User: An arginine on a strand stands out in this site, a long, charged side chain among mostly nonpolar neighbours. The target is a PqqD family protein, possibly a single domain of it, and the binder is a nanobody.

Target: MEVTKMQISGVAKVATTADGKTVLEVAGRPAFELNRVALSIWTRLEAGQSPEEISAQIASEFKAPEELAARDVTRFIKKLKDNLLVYDEN

Starting nanobody: QVQLVESGGGLVRTGGSLRLSCAASGSKHVPDLTKWYRQAPGLQREWIATINLAGLTKYASSVEGRFTGSRENEETVYLYLNNLEPEDTAVYYCEVVYLLEGKSYWGQGTQVTVSS

Backbone model:
């Protein structure tokens, strides 16, 4: 019935390290290294997409089974929530 | 090695207040997260608060509004316990988390006892 909505907390940003790695920075320090899938999930969260929408889009973008994509999206979002970088609006 | 010491526990009457301290030393980096837990006798350890590097906080519903976490400096985080009740009696632990290293460290705990 209700689509879960997420809000980013605004304290994290994507950055590139001196050695060319993509990271998510918090307070000027890298907190996570972002692979291509994680970066796409983060970008879609910033765009306001729900976890369900993101899972479908990740499955399509990376040509992966939707169940696997949903598991990866759920796992990454839990990690972000545990770090107070996103929260549920519900 | 990272050494983590909780302090500030003690005996206090119902309605009283305490300030717990979580001090992490021996690390070259500020912890990405500091988390507080408590364990009452016979129960499993319960998460109660998280403070991230940016100063954002989150609390378990059982303590929200009464407990407040804040970072004092690069090594030390405080947890202010207000309006304490006997049900808050527990050993309080902090955990510091270093995300890129995939490591966390725990202190040995500080006892909080709330008398009626």
């Amino acid at each position: 019935m209700e689509v879960t909505k997420m809000q980013i907390s605004g304290v994290a940003k994507v950055a590139t390290t001196a050695d060319g790695k993509t990271v998510l920075e918090v307070a000027g320090r890298p907190a996570f290294e972002l692979n291509r899938v994680a970066l796409s999930i983060w970008t879609r969260l910033e765009a306001g997409q729900s976890p369900e929408e993101i899972s479908a889009q990740i499955a399509s973008e990376f040509k992966a089974p939707e169940e696997l994509a949903a598991r990866d999206v759920t796992r990454f979002i839990k990690k972000l929530k545990d770090n107070l970088l996103v929260y549920d609006e519900n | 090695q990272v050494q983590l010491v909780e302090s500030g526990g003690g005996l206090v009457r119902t309605g009283g207040s305490l300030r717990l301290s979580c001090a992490a030393s021996g690390s070259k980096h500020v912890p990405d997260l500091t988390k507080w837990y408590r364990q009452a006798p016979g129960l499993q350890r319960e998460w109660i608060a998280t403070i991230n590097l940016a100063g954002l906080t989150k609390y378990a519903s059982s303590v929200e509004g009464r407990f407040t976490g804040s970072r004092e400096n690069e090594e030390t985080v405080y947890l202010y316990l207000n309006n304490l009740e006997p049900e808050d009696t527990a050993v309080y632990y902090c955990e510091v988390v270093y995300l890129l290293e995939g490591k966390s460290y725990w202190g040995q705990g500080t006892q909080v006892t709330v008398s009626s």

How do they meet?

Expert: All structures and binding outcomes here are computed predictions, with no assay behind them. Numbering runs sequentially along each chain, without an antibody scheme. The arginine is target R29. The nanobody's CDR3 lies against target P30, A31 and F32 beside it, while CDR2 reaches from R29 across target V11 to N83 and L84, where a helix gives way to a loop.

User: Binder L53, in CDR2, rests against target V26, A27 and R29. What does L53F do?

Expert: Predicted affinity decreases sharply, and the variant has no reliable binding arrangement. A rigid ring may not fit where leucine does.

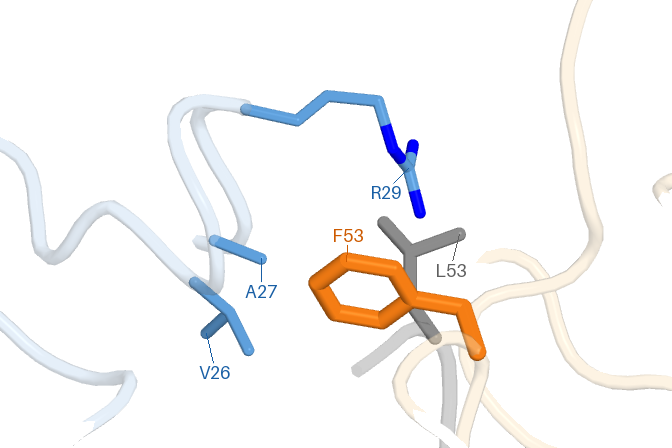
L53F beside target V26, A27 and R29, with the old side chain gray, the new one orange and target residues blue. The close-ups each come from a single predicted structure, whose polar contacts are dashed; the discussion ignores those that don't recur across predictions.

User: Back on the starting design, V30 in CDR1 only grazes target R29. What about V30P?

Expert: The change is predicted to be helpful, and this variant becomes the current lead. Proline settles against R29, perhaps by stiffening the loop next to the arginine's nonpolar stem.

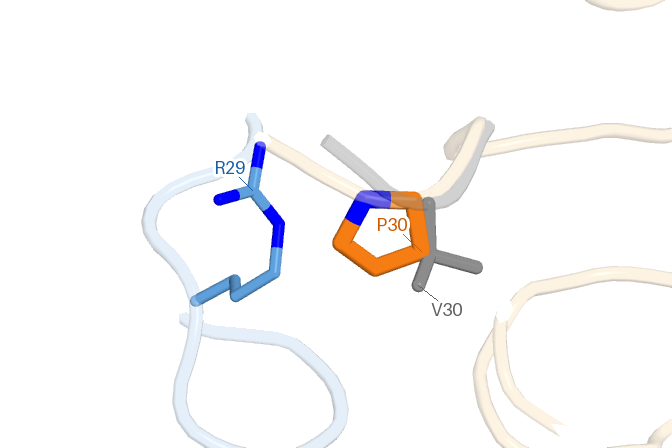
V30P with target R29.

User: In CDR2, T50 touches target L84 and A54 touches target V11. Suppose T50E and A54G come together?

Expert: Together they are predicted to be very harmful, leaving no dependable model of the complex. Glutamate brings charge to a greasy contact and glycine removes a methyl group, so either could be responsible.

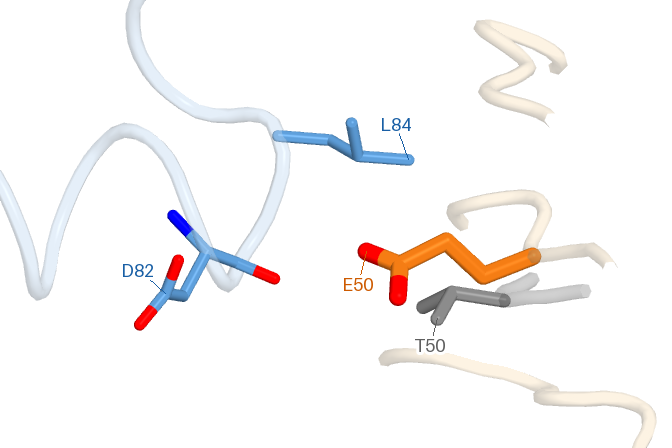
T50E near target D82 and L84.

User: Binder L53 now contacts target A27 and R29, and L56 covers target V11 and L84. How do L53W and L56E fare?

Expert: Predicted affinity decreases steeply, and the nanobody's placement becomes uncertain. Tryptophan may be too large, and glutamate is a poor partner for valine and leucine, but their effects cannot be separated.

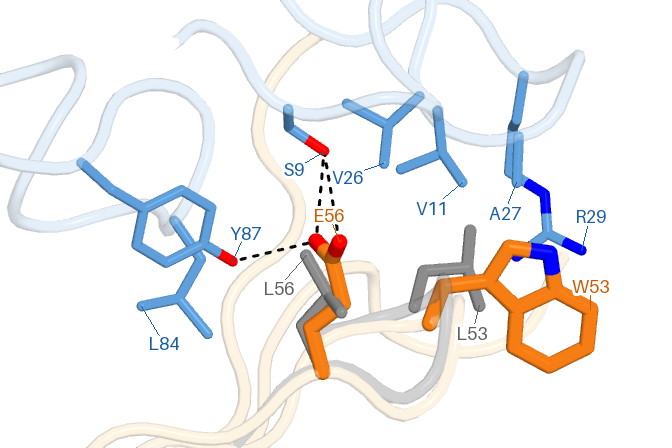
L53W and L56E among target V11, V26, A27, R29 and L84.

User: What about T50A with L100S? Binder T50 meets target L84, and L100 in CDR3 lies on target P30, A31 and F32.

Expert: The pair is predicted to be harmful. A50 still reaches L84, but S100 only skims target R29, P30 and A31. Binder D32 gains a salt bridge to R29 and contact with target V26, and binder L33 reaches L84. Meanwhile binder N52 loses its hydrogen bond to the target N83 backbone, and L53 leaves A27 and R29. That loosening of CDR2 probably outweighs the gains.

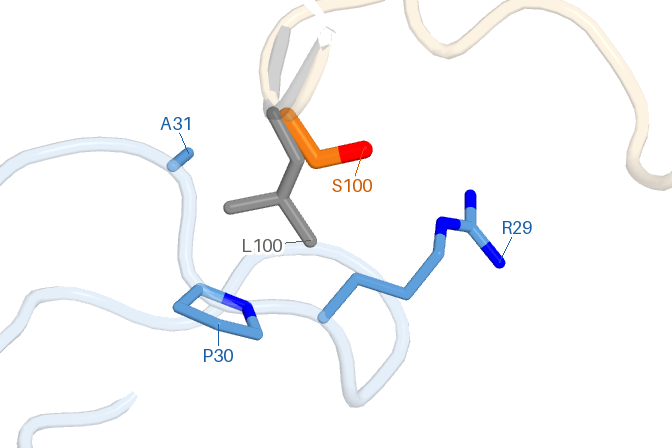
L100S near target R29, P30 and A31, with the old binder laid onto the new pose.

User: And L53F on the current lead, where the leucine touches target A27 and R29?

Expert: Predicted affinity decreases. Phenylalanine reaches the same two residues, so the contacts alone do not explain it, though its shape may suit them less well.

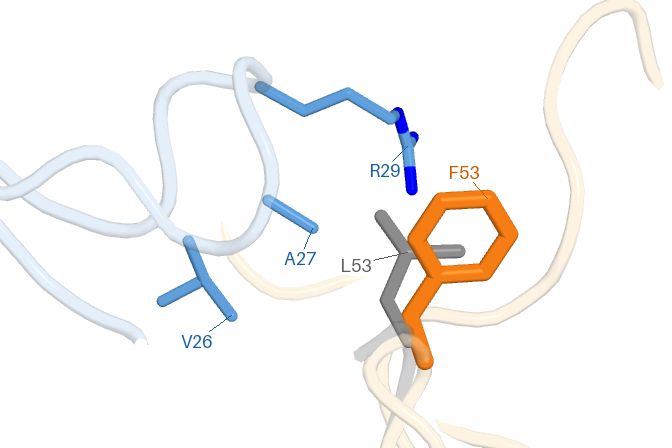
L53F against target V26, A27 and R29.

User: Binder H29, in CDR1, touches and hydrogen-bonds to target R29, while L99 in CDR3 contacts target A31, F32 and N83. What follows from H29L plus L99F?

Expert: Predicted affinity decreases greatly, and no trustworthy complex emerges. Leucine cannot make the hydrogen bond and phenylalanine may crowd the surface, but neither is isolated here.

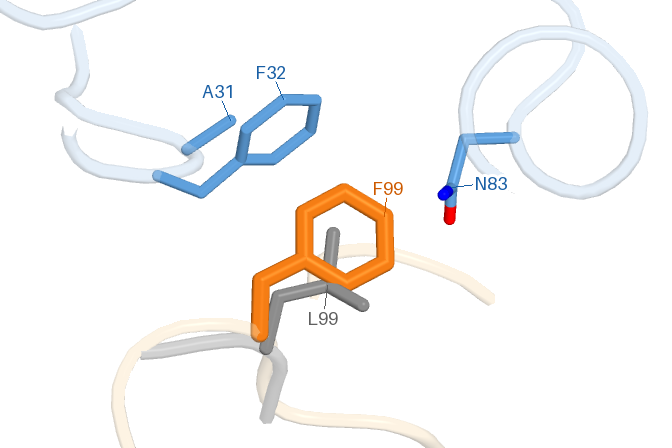
L99F near target A31, F32 and N83.

User: D32 in CDR1 just brushes target R29. What does D32L do?

Expert: Predicted affinity increases, making this the current lead. L32 nestles against target V26, A31 and N83, and binder framework residue E74 forms a salt bridge with R29. Binder H29 loses its hold on R29, and L99 trades target N83 for K79. Removing a charge from this largely nonpolar patch may be the benefit.

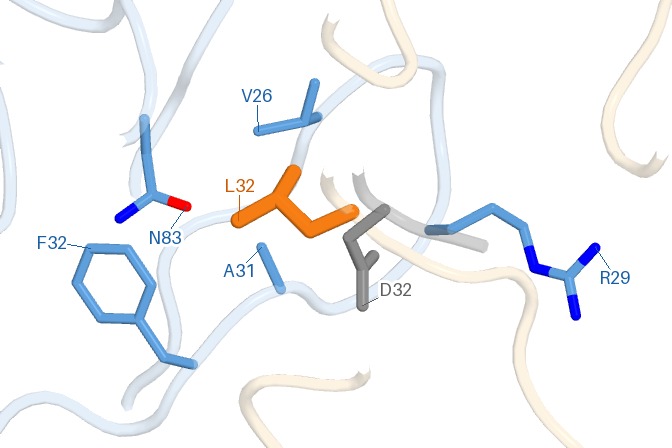
D32L amid target V26, R29, A31, F32 and N83.

User: With that leucine on target V26, A31 and N83, what happens with L32S?

Expert: It is predicted to be harmless but no improvement, so leucine stays. Serine only grazes A31, and binder L99 loses target K79. Since so little contact does about as well, the earlier gain probably owes more to losing aspartate than to adding leucine.

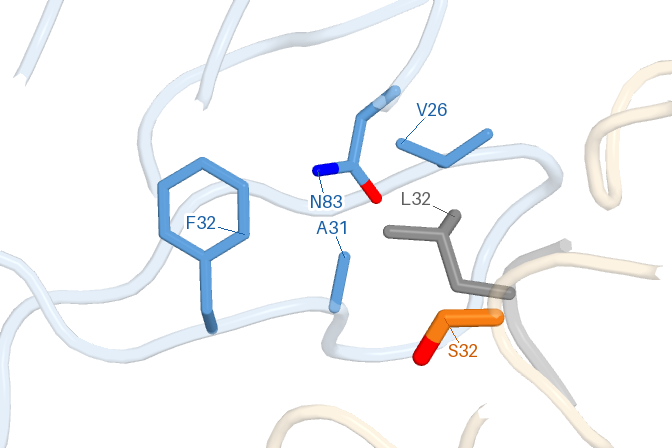
L32S beside target V26, A31, F32 and N83.

User: In CDR3, L99 touches target F32 and K79, and L100 touches target P30, A31 and F32. What about L99A with L100N?

Expert: The combination is predicted to be helpful and becomes the current lead. A99 lightly brushes P30 and A31, and N100 has no lasting contact. Binder L32 also loses target N83, and L53 loses target V26. These losses do not explain the gain; a less bulky CDR3 might let the other loops sit more comfortably.

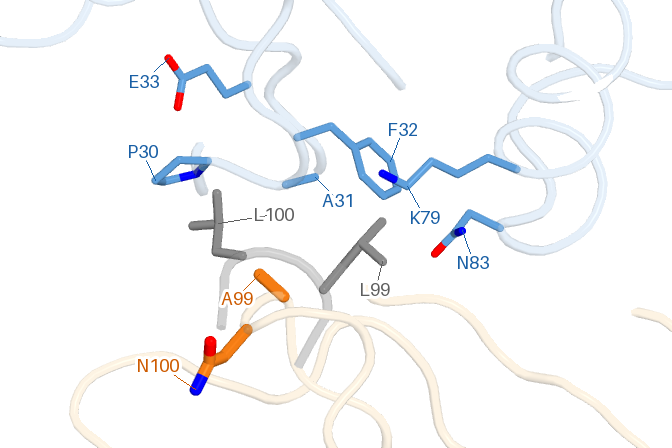
L99A and L100N near target P30, A31, F32, K79 and N83.

User: Binder H29 now hardly reaches target R29. How does H29L fare by itself?

Expert: Predicted affinity is essentially unchanged, and histidine is kept. Leucine finds target P30 to no clear benefit. This casts some suspicion on L99F in the earlier pair, although H29 has a hydrogen bond to lose in that setting.

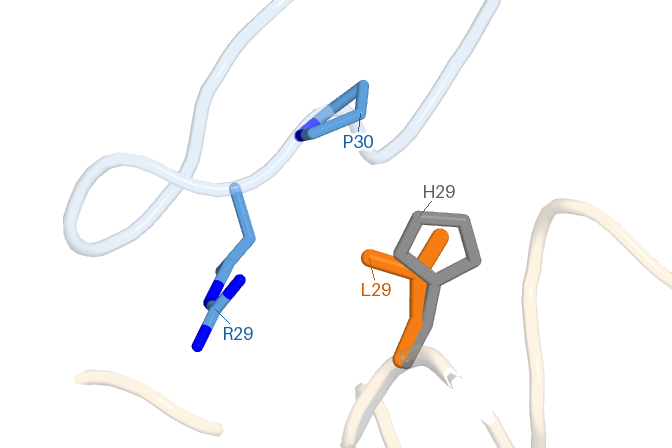
H29L with target R29 and P30.

User: L33 in CDR1 leans on target N83, and L53 on target A27 and R29. What do L33Y and L53H give?

Expert: A large decrease in predicted affinity, with no well-defined binding mode. Both replace leucine with a more polar ring, and either may fit badly.

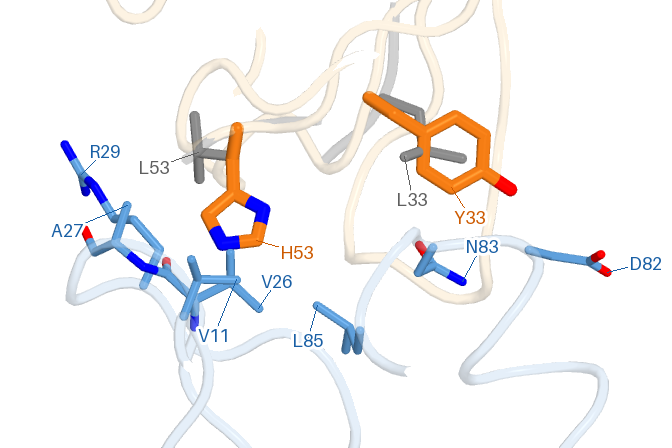
L33Y and L53H near target V26, A27, R29 and N83, with the variant laid onto the earlier design's pose.

User: Suppose L53F is paired with L56M? Binder L53 still meets target A27 and R29, and L56 meets target V11 and L84.

Expert: That is predicted to be strongly harmful, and the complex cannot be modelled reliably. Phenylalanine's results on its own make it the likelier cause, though the flexible methionine may contribute.

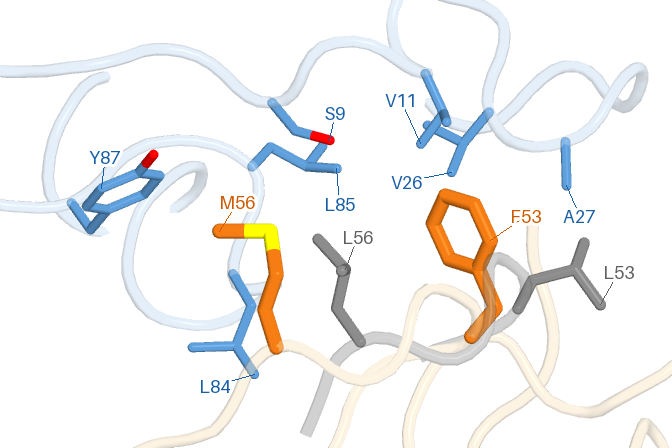
L53F and L56M around target V11, V26, A27 and L84.

User: N52 in CDR2 hydrogen-bonds to the backbone of target N83 and sits against target L84. What about N52H?

Expert: Predicted affinity decreases drastically, with no settled position for the nanobody. Histidine can donate a hydrogen bond, but its ring probably cannot match the reach and angle of asparagine's amide.

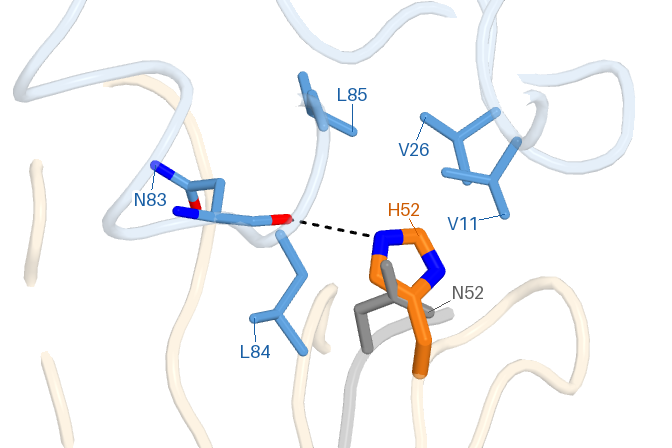
N52H near target V11, N83 and L84.

User: And N52W, replacing that same asparagine on target N83 and L84?

Expert: It too is predicted to be severely harmful, and yields no credible complex. Tryptophan offers more nonpolar surface, but such a close approach to the target backbone likely leaves no room for it.

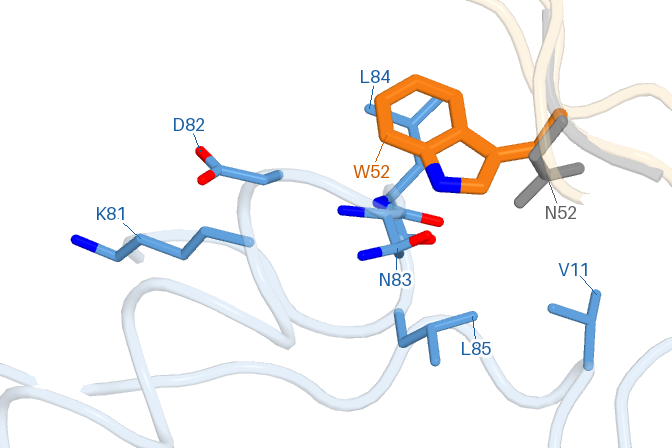
N52W beside target D82, N83 and L84, with the variant laid onto the earlier design's pose.

User: Binder P30 rests on target R29. What does P30I do?

Expert: Predicted affinity increases, and the variant takes over as the current lead. Isoleucine contacts both R29 and the target's own P30, and binder L53 regains target V26. From valine to proline to isoleucine, better coverage of this strand seems a likelier explanation than loop stiffness.

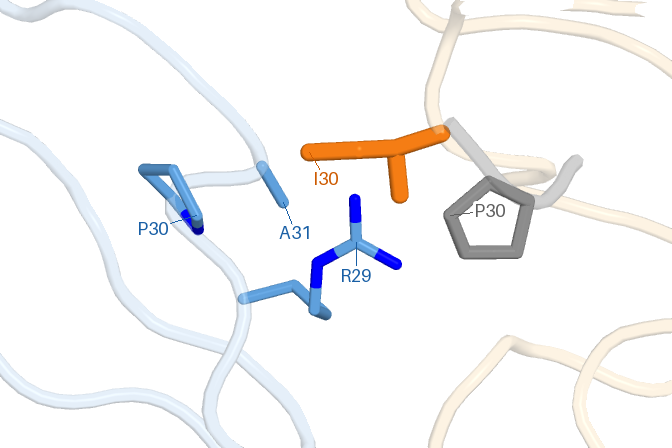
P30I with target R29, P30 and A31, with the old binder laid onto the new pose.

User: With binder L53 against target V26, A27 and R29, how does L53K fare?

Expert: The change is predicted to be highly harmful, and no stable placement is found. Lysine probably fails by putting a positive charge beside R29 and two nonpolar side chains.

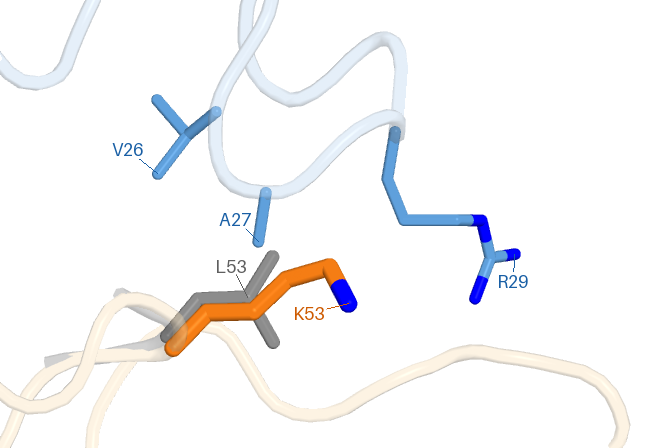
L53K near target V26, A27 and R29, with the variant laid onto the earlier design's pose.

User: Which design comes out best overall?

Expert: The one carrying V30I, D32L, L99A and L100N. Its predicted affinity is far higher than the starting nanobody's, and its interface is modelled with confidence.

Final nanobody: QVQLVESGGGLVRTGGSLRLSCAASGSKHIPLLTKWYRQAPGLQREWIATINLAGLTKYASSVEGRFTGSRENEETVYLYLNNLEPEDTAVYYCEVVYANEGKSYWGQGTQVTVSS

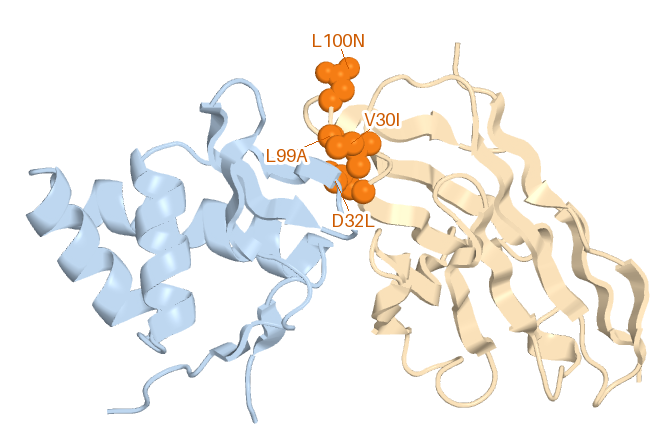
The whole final complex, target pale blue and binder pale orange, with side chains that differ from the start as orange spheres.

User: So what does this target want from a binder?

Expert: The predictions favor an intact CDR2: asparagine at 52 for the hydrogen bond to the target N83 backbone, and leucine at 53 against target V26, A27 and R29. Binder T50, A54, L56 and K58 cover target V11 and L84, and L33 meets N83, though none of these is changed on its own.

Along the target strand, they favor a nonpolar side chain such as isoleucine at binder position 30 and an uncharged one at 32, with framework E74 pairing with R29. In CDR3, alanine and asparagine together are preferred to the leucines at 99 and 100.

They argue against rings at binder positions 52 and 53, positive charge at 53 and, less certainly, acidic side chains facing target V11 and L84.